# Substitutions in a nanobody against urease subunit beta

The surface covered by the nanobody on urease subunit beta, from the Pseudomonas syringae group, consisted of short stretches of strand and neighbouring loops. It mixed acidic and basic side chains with an isoleucine, a leucine and a proline-glycine segment.

Target sequence: MVTVHQPIRPGKLPLTVMPTPGEILSPDSDIQLNSGRPTATLRAINTGDRPVQIGSHYHFFEVNKALDFPRETAFGMHLDIPAGTAVRFEPGELREVQLVQFGGTGDIHGFSGLTNGNLHDPACKQTALERARAQHFKGA

Starting nanobody: QLQLVESGGGLVQAGGSLRLSCTASGSVYLMGWFRQGPGKEREFVAVIDWSSGITYYVDSVKGRFTISRDNAKNTLYLQMNSLKSEDTAVYYCAAFDPTNRGYRYWGKGTRVTVSS

In silico complex, binder last:
């Protein structure tokens, strides 16, 4: 483990979240341990010419193709913001966002149609990445 | 209000280099370069966060273009190397207005023509 946060209060979950034990953090995004469901911090930029607004529970992996960020890192995740709220990216705006993994069964269907499967299935993730690349979603 | 003055455009052969400059008349937050090629829509090229120095580039220019700033001169730069014909465009300096949310301050543009 490269970095270990000071242990969160007694009675908290272990430092590693079961779905992602020992995960390596990337330079352009961070996956945090010790916060329950896996989280990530990443920077995204709207490279398009129109505003992009993203609701709290939209699958971030599937957001507008003009939004450029480490898209694989966002697989199975949504914005870590209050339910029913949103984040807006103006054209050319660079912003840092916090993400958290979807809870429940992990079934993800709809949105931009890239996933339609379960986030815990490695084959689902690989297929979603191939679809995102084929359709020119930035950062895929 | 905030005024942006660009310079450095011109005609250059493919493989060549140019450096664009943009001087701002006041405080800036996000500054960047946009370009519009013939018959194309304006597109984002690069941005720098003035205080942190963090930069971002579209994929088509990564490794060839470098955005930078000089705080003392309040000047934004775009160093363009290994130029290609598809880099031919009018290049615009722009500054983000945090109050009115968006790139509201624009230079007049400087033309870059890349010939074979």
């Amino acid at each position: 483990m490269v970095t270990v946060h000071q242990p969160i209060r007694p009675g908290k979950l272990p430092l590693t979240v079961m779905p992602t034990p020992g995960e390596i953090l990337s330079p352009d995004s961070d996956i945090q341990l010790n916060s329950g469901r896996p989280t990530a911090t990443l920077r995204a930029i709207n490279t398009g010419d129109r505003p992009v607004q993203i609701g709290s529970h939209y699958h971030f992996f599937e957001v507008n193709k003009a939004l450029d960020f480490p898209r694989e890192t966002a697989f199975g995740m949504h914005l870590d913001i209050p339910a029913g709220t949103a984040v807006r990216f103006e054209p050319g705006e660079l912003r840092e966002v916090q993400l958290v993994q979807f809870g429940g069964t992990g079934d993800i269907h709809g949105f931009s149609g890239l996933t339609n499967g379960n986030l815990h299935d490695p084959a689902c993730k690989q297929t979603a990445l191939e679809r995102a690349r084929a359709q020119h979603f930035k950062g895929a | 209000q905030l005024q942006l003055v660009e310079s450095g455009g011109g005609l250059v052969q493919a493989g060549g280099s140019l450096r664009l400059s943009c001087t701002a008349s006041g405080s800036v937050y996000l500054m960047g370069w946009f370009r519009q090629g013939p018959g194309k829509e304006r597109e984002f090229v690069a941005v720098i966060d003035w205080s942190s120095g963090i930069t971002y580039y579209v994929d088509s220019v990564k490794g060839r273009f470098t955005i930078s700033r000089d705080n003392a001169k309040n000047t934004l730069y775009l160093q363009m190397n290994s130029l290609k014909s598809e880099d031919t465009a009018v290049y615009y300096c722009a500054a983000f207005d945090p109050t009115n949310r968006g790139y509201r301050y624009w230079g007049k543009g400087t033309r870059v023509t890349v010939s074979s």

Nothing here was measured in an experiment; all structures and binding effects were predicted by computation. Numbering runs sequentially along each chain rather than following an antibody scheme.

In the starting model, binder F44 rested against target I45, T47 and G92. Binder I54 touched target R43, binder Y56 met target I45 and D68, and binder F96 lay against target E90 and E93. Binder Y103 covered target P91 and G92 and hydrogen-bonded to the G92 backbone. Binder E41, D59 and R101 sat near like charges, target D49, D68 and R95 respectively.

Every substitution was in the binder. Each mutant was made from and compared with the working design, the best one up to that point.

## R101W

The R101W mutant was predicted to bind far worse than the starting design. Tryptophan removed the positive charge near target R95, but the mutant could not be placed reliably on the target. Removing that possible repulsion was apparently not enough.

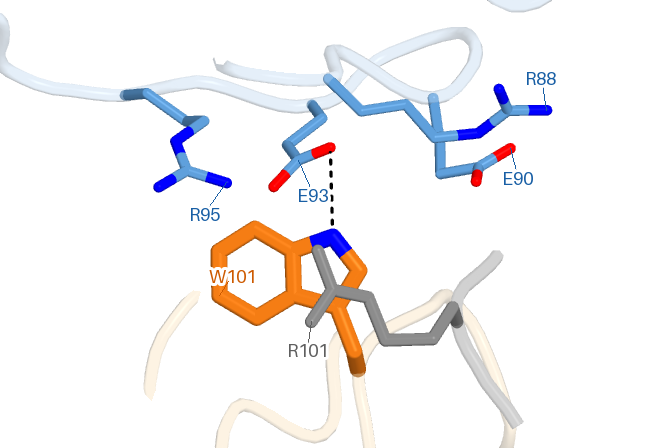
R101W with the old side chain in gray, the new one in orange, and target R88, E90, E93 and R95 in blue. Here and below, any dashes link polar atoms that lie close in one sampled model; the discussion ignores those that don't recur across predictions.

## I54Y and R101N

Together, I54Y and R101N gave a much poorer predicted binder. A bulky ring replaced the isoleucine against target R43, and a short neutral amide replaced the arginine near target R95. No dependable complex emerged to show which was responsible.

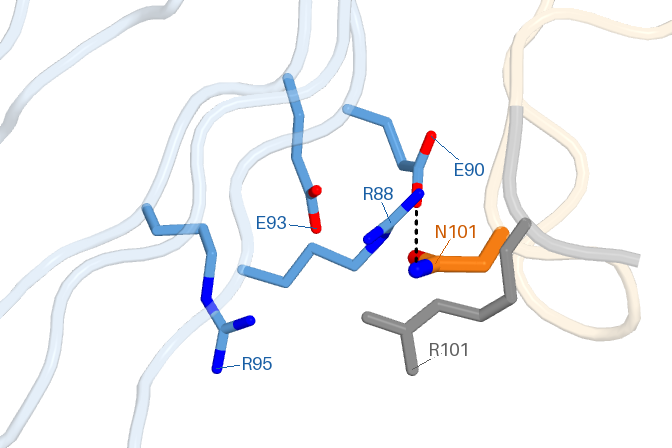
R101N with target R88, E90, E93 and R95.

## F96R

F96R was expected to hurt badly. The phenylalanine had lain against target E90 and E93, where a positive charge might seem welcome. The mutant's placement was uncertain, however, so contacts could not explain the loss.

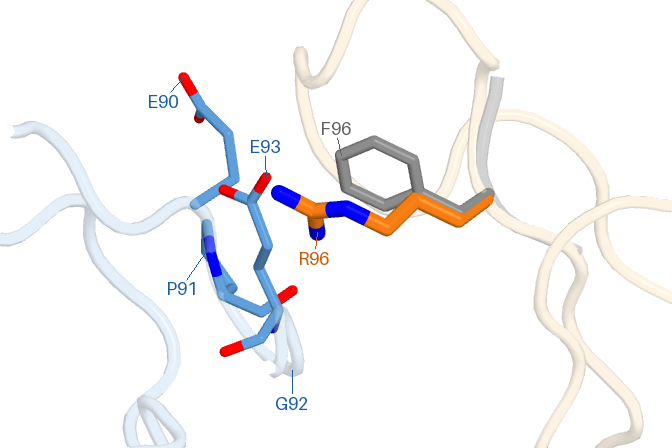
F96R beside target E90, P91, G92 and E93.

## R101F

R101F was predicted to be very harmful. Like tryptophan, phenylalanine removed the charge near target R95 and left no convincing binding arrangement. An aromatic ring here did not by itself seem to suit the starting design.

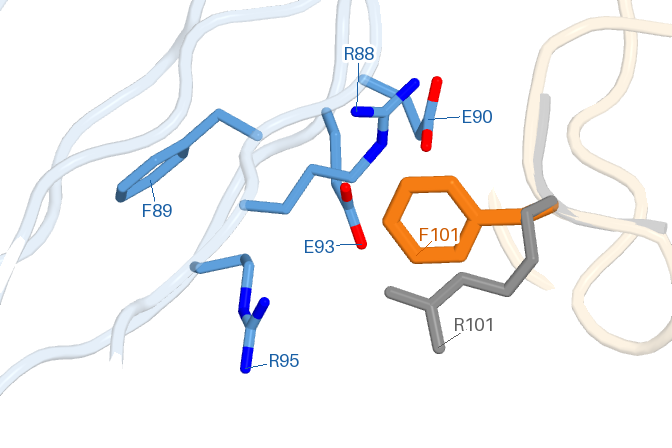
R101F with target R88, F89, E90, E93 and R95.

## Y56F and Y103Q

With Y56F and Y103Q, the nanobody was predicted to bind much worse. The first took the hydroxyl from the ring against target I45 and D68, and the second removed the ring over target P91 and G92. Either loss could have mattered, and the model was too uncertain to supply new contacts.

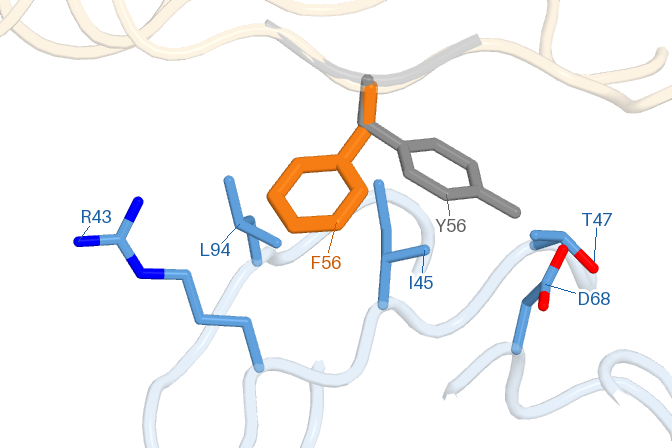
Y56F among target R43, I45, T47, D68 and L94.

## I54P, F96N, R101Y and Y103G

Combining I54P, F96N, R101Y and Y103G produced a far poorer predicted binder. Besides removing the charge near target R95, it replaced side chains that had rested on target R43 and on the stretch from E90 to E93. Lost packing may explain why it found no settled position.

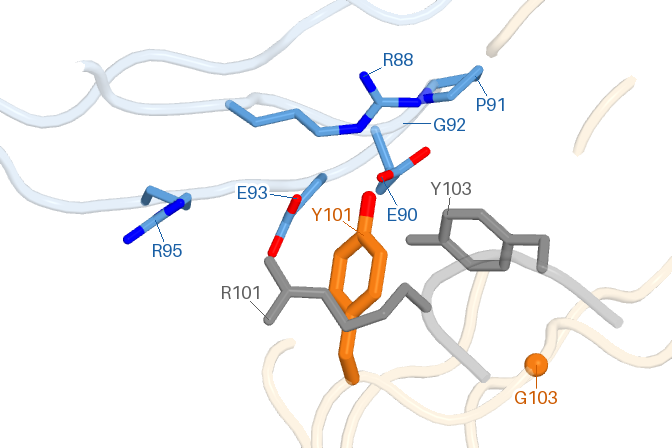
R101Y and Y103G with target E90, P91, G92, E93 and R95.

## I54T, F96R, R101Y and G102Q

The mutant carrying I54T, F96R, R101Y and G102Q was predicted to bind far better, and it became the working design. The nanobody shifted on the target. Binder Y101 lay against target E93 and R95, while binder R96 exchanged the old phenylalanine packing for a hydrogen bond to the backbone of target L94. Binder T54 gave up the contact with target R43, and Q102 only grazed target E93, much as the glycine had grazed E90.

Elsewhere, binder F44 gained target P91, binder Y56 gained target T47, and binder E41 no longer sat near target D49. Since F96R alone had been predicted to hurt, and R101Y had appeared in an unfavorable combination, the gain probably depended on substitutions acting together in the shifted arrangement.

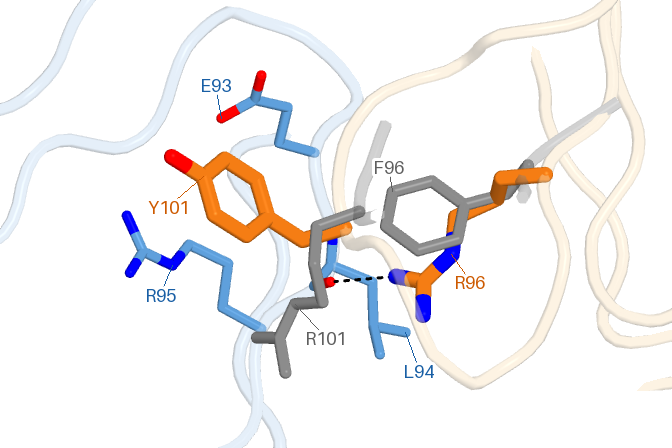
R101Y and F96R with target E93, L94 and R95.

## Y101R

The reversal Y101R was expected to hurt severely. It removed the ring against target E93 and R95, and the complex was no longer reliably modelled. This isolated position 101 as important in the working design, plausibly because tyrosine could lie along target R95 without repelling it.

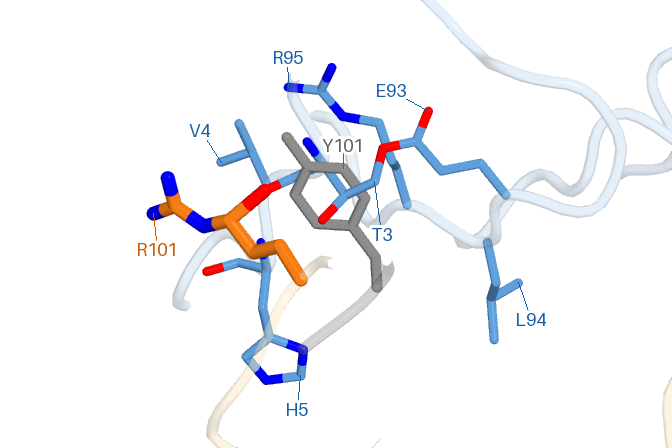
Y101R with target T3, V4, H5, E93, L94 and R95.

## V47Y, R96N, Q102N and Y103Q

A much poorer predicted binder resulted from V47Y, R96N, Q102N and Y103Q. Binder V47 and Q102 had made only glancing contacts, whereas R96 and Y103 had hydrogen-bonded to the target backbone at L94 and G92. Shorter amides may have failed to reach those partners, though no trustworthy structure was available to confirm it.

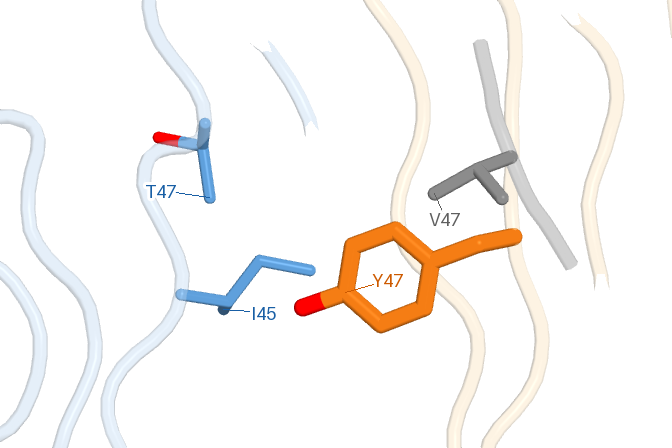
V47Y beside target I45 and T47.

## Y29K, V47A, D49K and Y56F

As a group, Y29K, V47A, D49K and Y56F were predicted to be highly harmful. Target R43 had formed a hydrogen bond with binder Y29 and a salt bridge with binder D49, so lysines at those positions probably introduced repulsion. The other substitutions trimmed side chains near target I45. The mutant had no clear placement, and the individual effects remained unresolved.

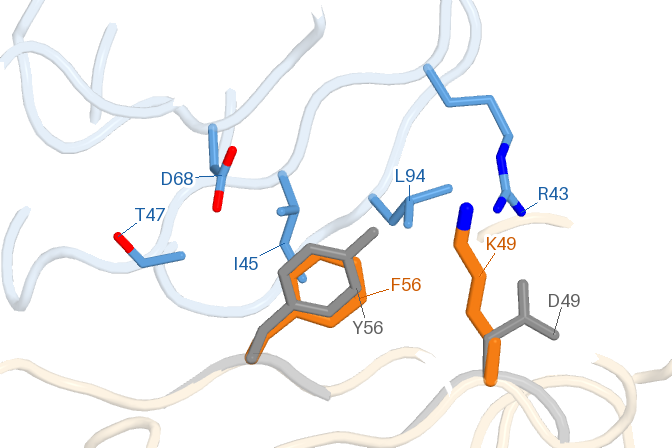
Y56F and D49K with target R43, I45, T47, D68 and L94.

## D49T, P98S, Y101S and Q102G

After D49T, P98S, Y101S and Q102G, the nanobody was predicted to bind far worse. Its position became uncertain. The likeliest causes were loss of the charge paired with target R43 and of the ring against target E93 and R95, since binder P98 and Q102 had made little or no contact.

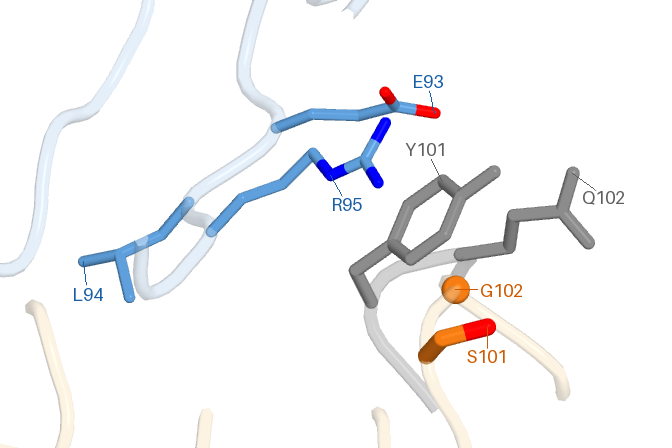
Y101S and Q102G with target E93, L94 and R95.

## T55P and N100Y

T55P and N100Y together were predicted to be helpful, and both entered the working design. Neither position touched the target consistently before or after, so contacts did not explain the gain. Proline restricts the backbone and might have steadied the local shape, but neither substitution was tested alone.

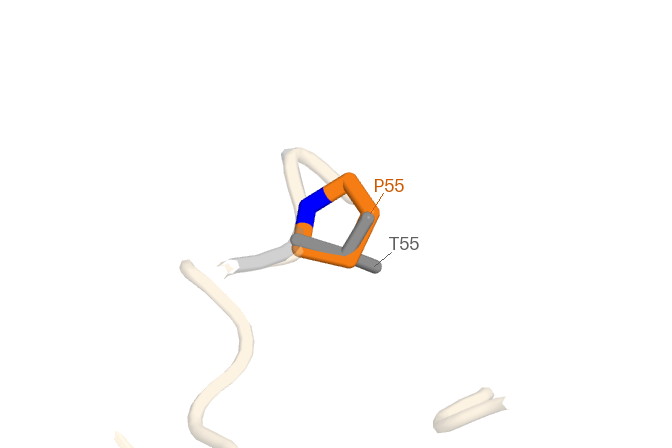
T55P, with no target residue near enough to be drawn.

## P98R

P98R made a better predicted binder and was carried forward. Neither proline nor arginine kept a contact with the target, but binder Y103 now also leaned on target E93. The benefit may therefore have been indirect, through an adjustment of the loop bearing both binder residues.

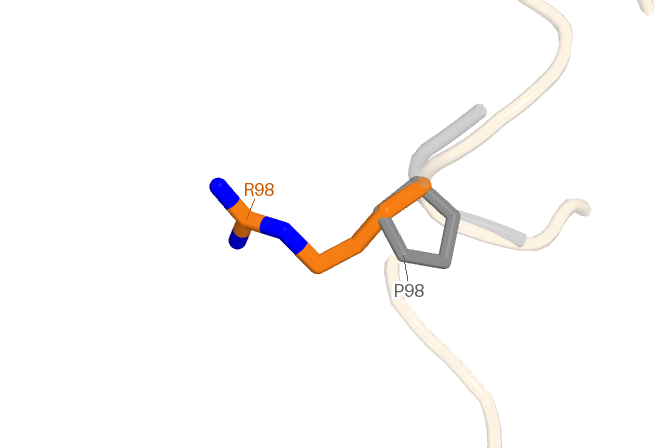
P98R, with no target residue within drawing distance.

## Y101R in the presence of P55, R98 and Y100

Tried in the updated working design, Y101R was again predicted to be very harmful. This time the contacts could be read: arginine still lay against target R95, but brought a like charge close to it and lost the packing on target E93. Binder Y103 also lost E93, although binder Y56 gained target D68. Repulsion and poorer coverage of E93 offered a reasonable explanation.

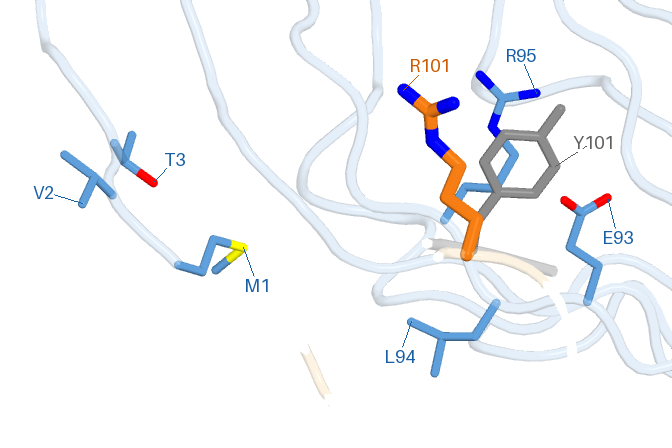
Y101R with target M1, V2, T3, E93, L94 and R95.

## L30F

The L30F mutant was a far poorer predicted binder. Both leucine and phenylalanine contacted target L94, but with the larger ring the nanobody shifted. Binder Y29 lost its hydrogen bond to target R43, while binder Y101 gained one to target R95. The extra bulk seemed to preserve the local contact at the expense of the surrounding fit.

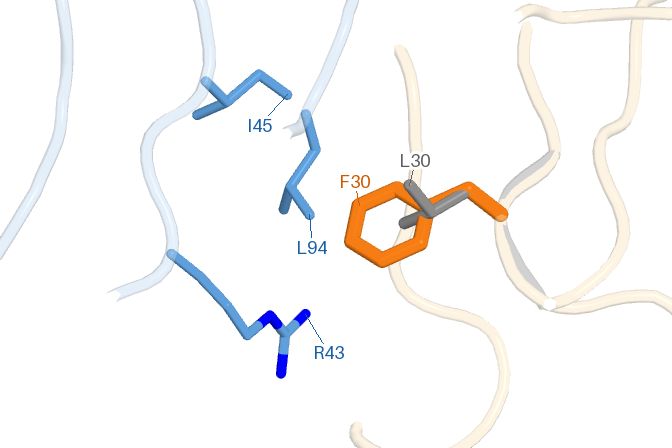
L30F with target R43, I45 and L94.

## Y29A, L30G, Y101S and Q102G

Y29A, L30G, Y101S and Q102G were jointly expected to hurt greatly. Binder A29 and G30 no longer engaged target R43 and L94. Binder S101 hydrogen-bonded to target E93 in place of the ring's packing, and position 102 still only brushed E93.

Binder R96 also lost its backbone hydrogen bond, and Y103 its packing on target G92 and E93. New contacts from binder V47, D49 and S51, to target I45, L94 and R43 respectively, apparently could not compensate.

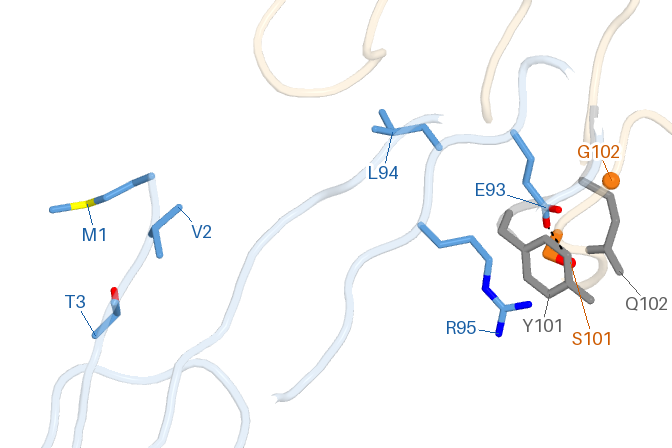
Y101S and Q102G with target M1, V2, T3, E93, L94 and R95.

## Y29F

With Y29F alone, the nanobody was predicted to bind worse. Lacking the hydroxyl, the ring could not hydrogen-bond to target R43 and merely skimmed it. Binder Y103 also lost its packing on target E93. So small a chemical change suggested that the hydroxyl itself was useful.

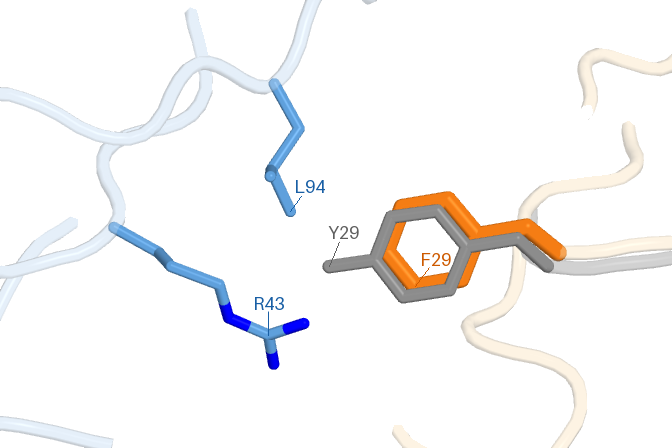
Y29F beside target R43 and L94.

## Y29S and Y101R

Pairing Y29S with Y101R gave a much poorer predicted binder. Serine kept a hydroxyl but seemed too short to reach target R43, and arginine again placed a positive charge against target R95. Binder Y56 lost target T47, and binder Y103 lost target E93. Because Y101R alone had caused a large predicted loss, the share due to Y29S was unclear.

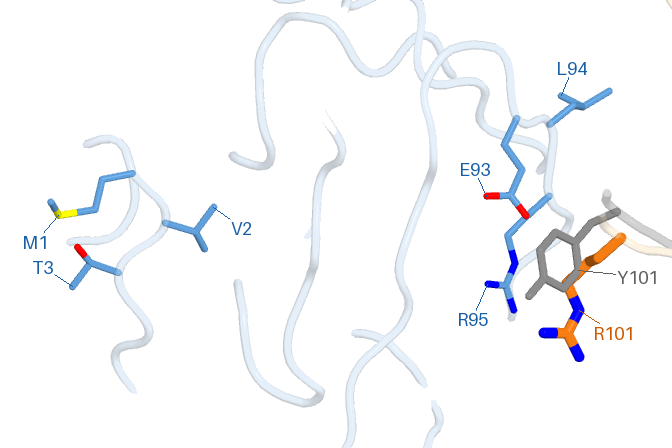
Y101R near target M1, V2, T3, E93, L94 and R95.

## The final design

The best design overall was the one obtained with P98R. It carried I54T, T55P, F96R, P98R, N100Y, R101Y and G102Q, had a confidently modelled interface, and was predicted to bind far better than the start.

Final nanobody: QLQLVESGGGLVQAGGSLRLSCTASGSVYLMGWFRQGPGKEREFVAVIDWSSGTPYYVDSVKGRFTISRDNAKNTLYLQMNSLKSEDTAVYYCAARDRTYYQYRYWGKGTRVTVSS

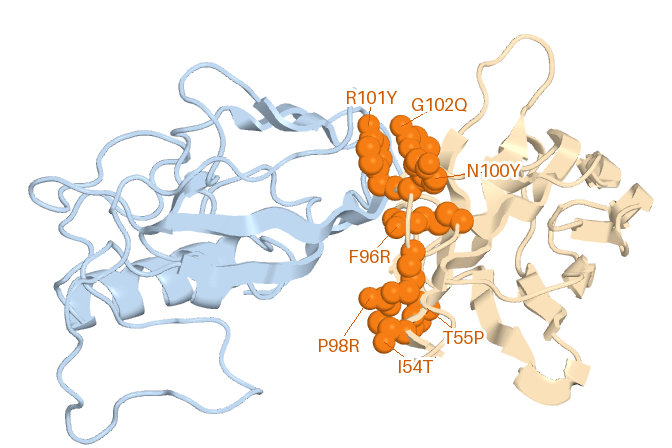
The whole final complex, with the target in pale blue, the binder in pale orange, and side chains that differ from the start as orange spheres.

## What this target wanted from a binder

The predictions favored a binder that engaged both backbone and side chains from target G92 to R95. Binder Y101 laid a neutral ring against target E93 and R95, the long R96 reached the backbone of target L94, and Y103 hydrogen-bonded to the backbone of target G92 while covering G92 and E93. These appeared to work as a set.

Around target R43, the models favored a hydrogen-bonding tyrosine at binder position 29 and, on less direct evidence, an acidic residue at 49. Against target L94, leucine suited binder position 30 better than phenylalanine. Binder F44 and Y56 supplied aromatic packing over target I45, T47, P91 and G92, and binder D59 formed a salt bridge with target K138 despite the nearby binder K62, but none of these was changed alone. Binder P55 with Y100, and then R98, were favored without steady target contact.

In this arrangement, the predictions argued against arginine at binder position 101, extra bulk at 30 and loss of the hydroxyl at 29. From combined substitutions only, they also disfavored lysines facing target R43 and smaller residues in place of the interface tyrosines.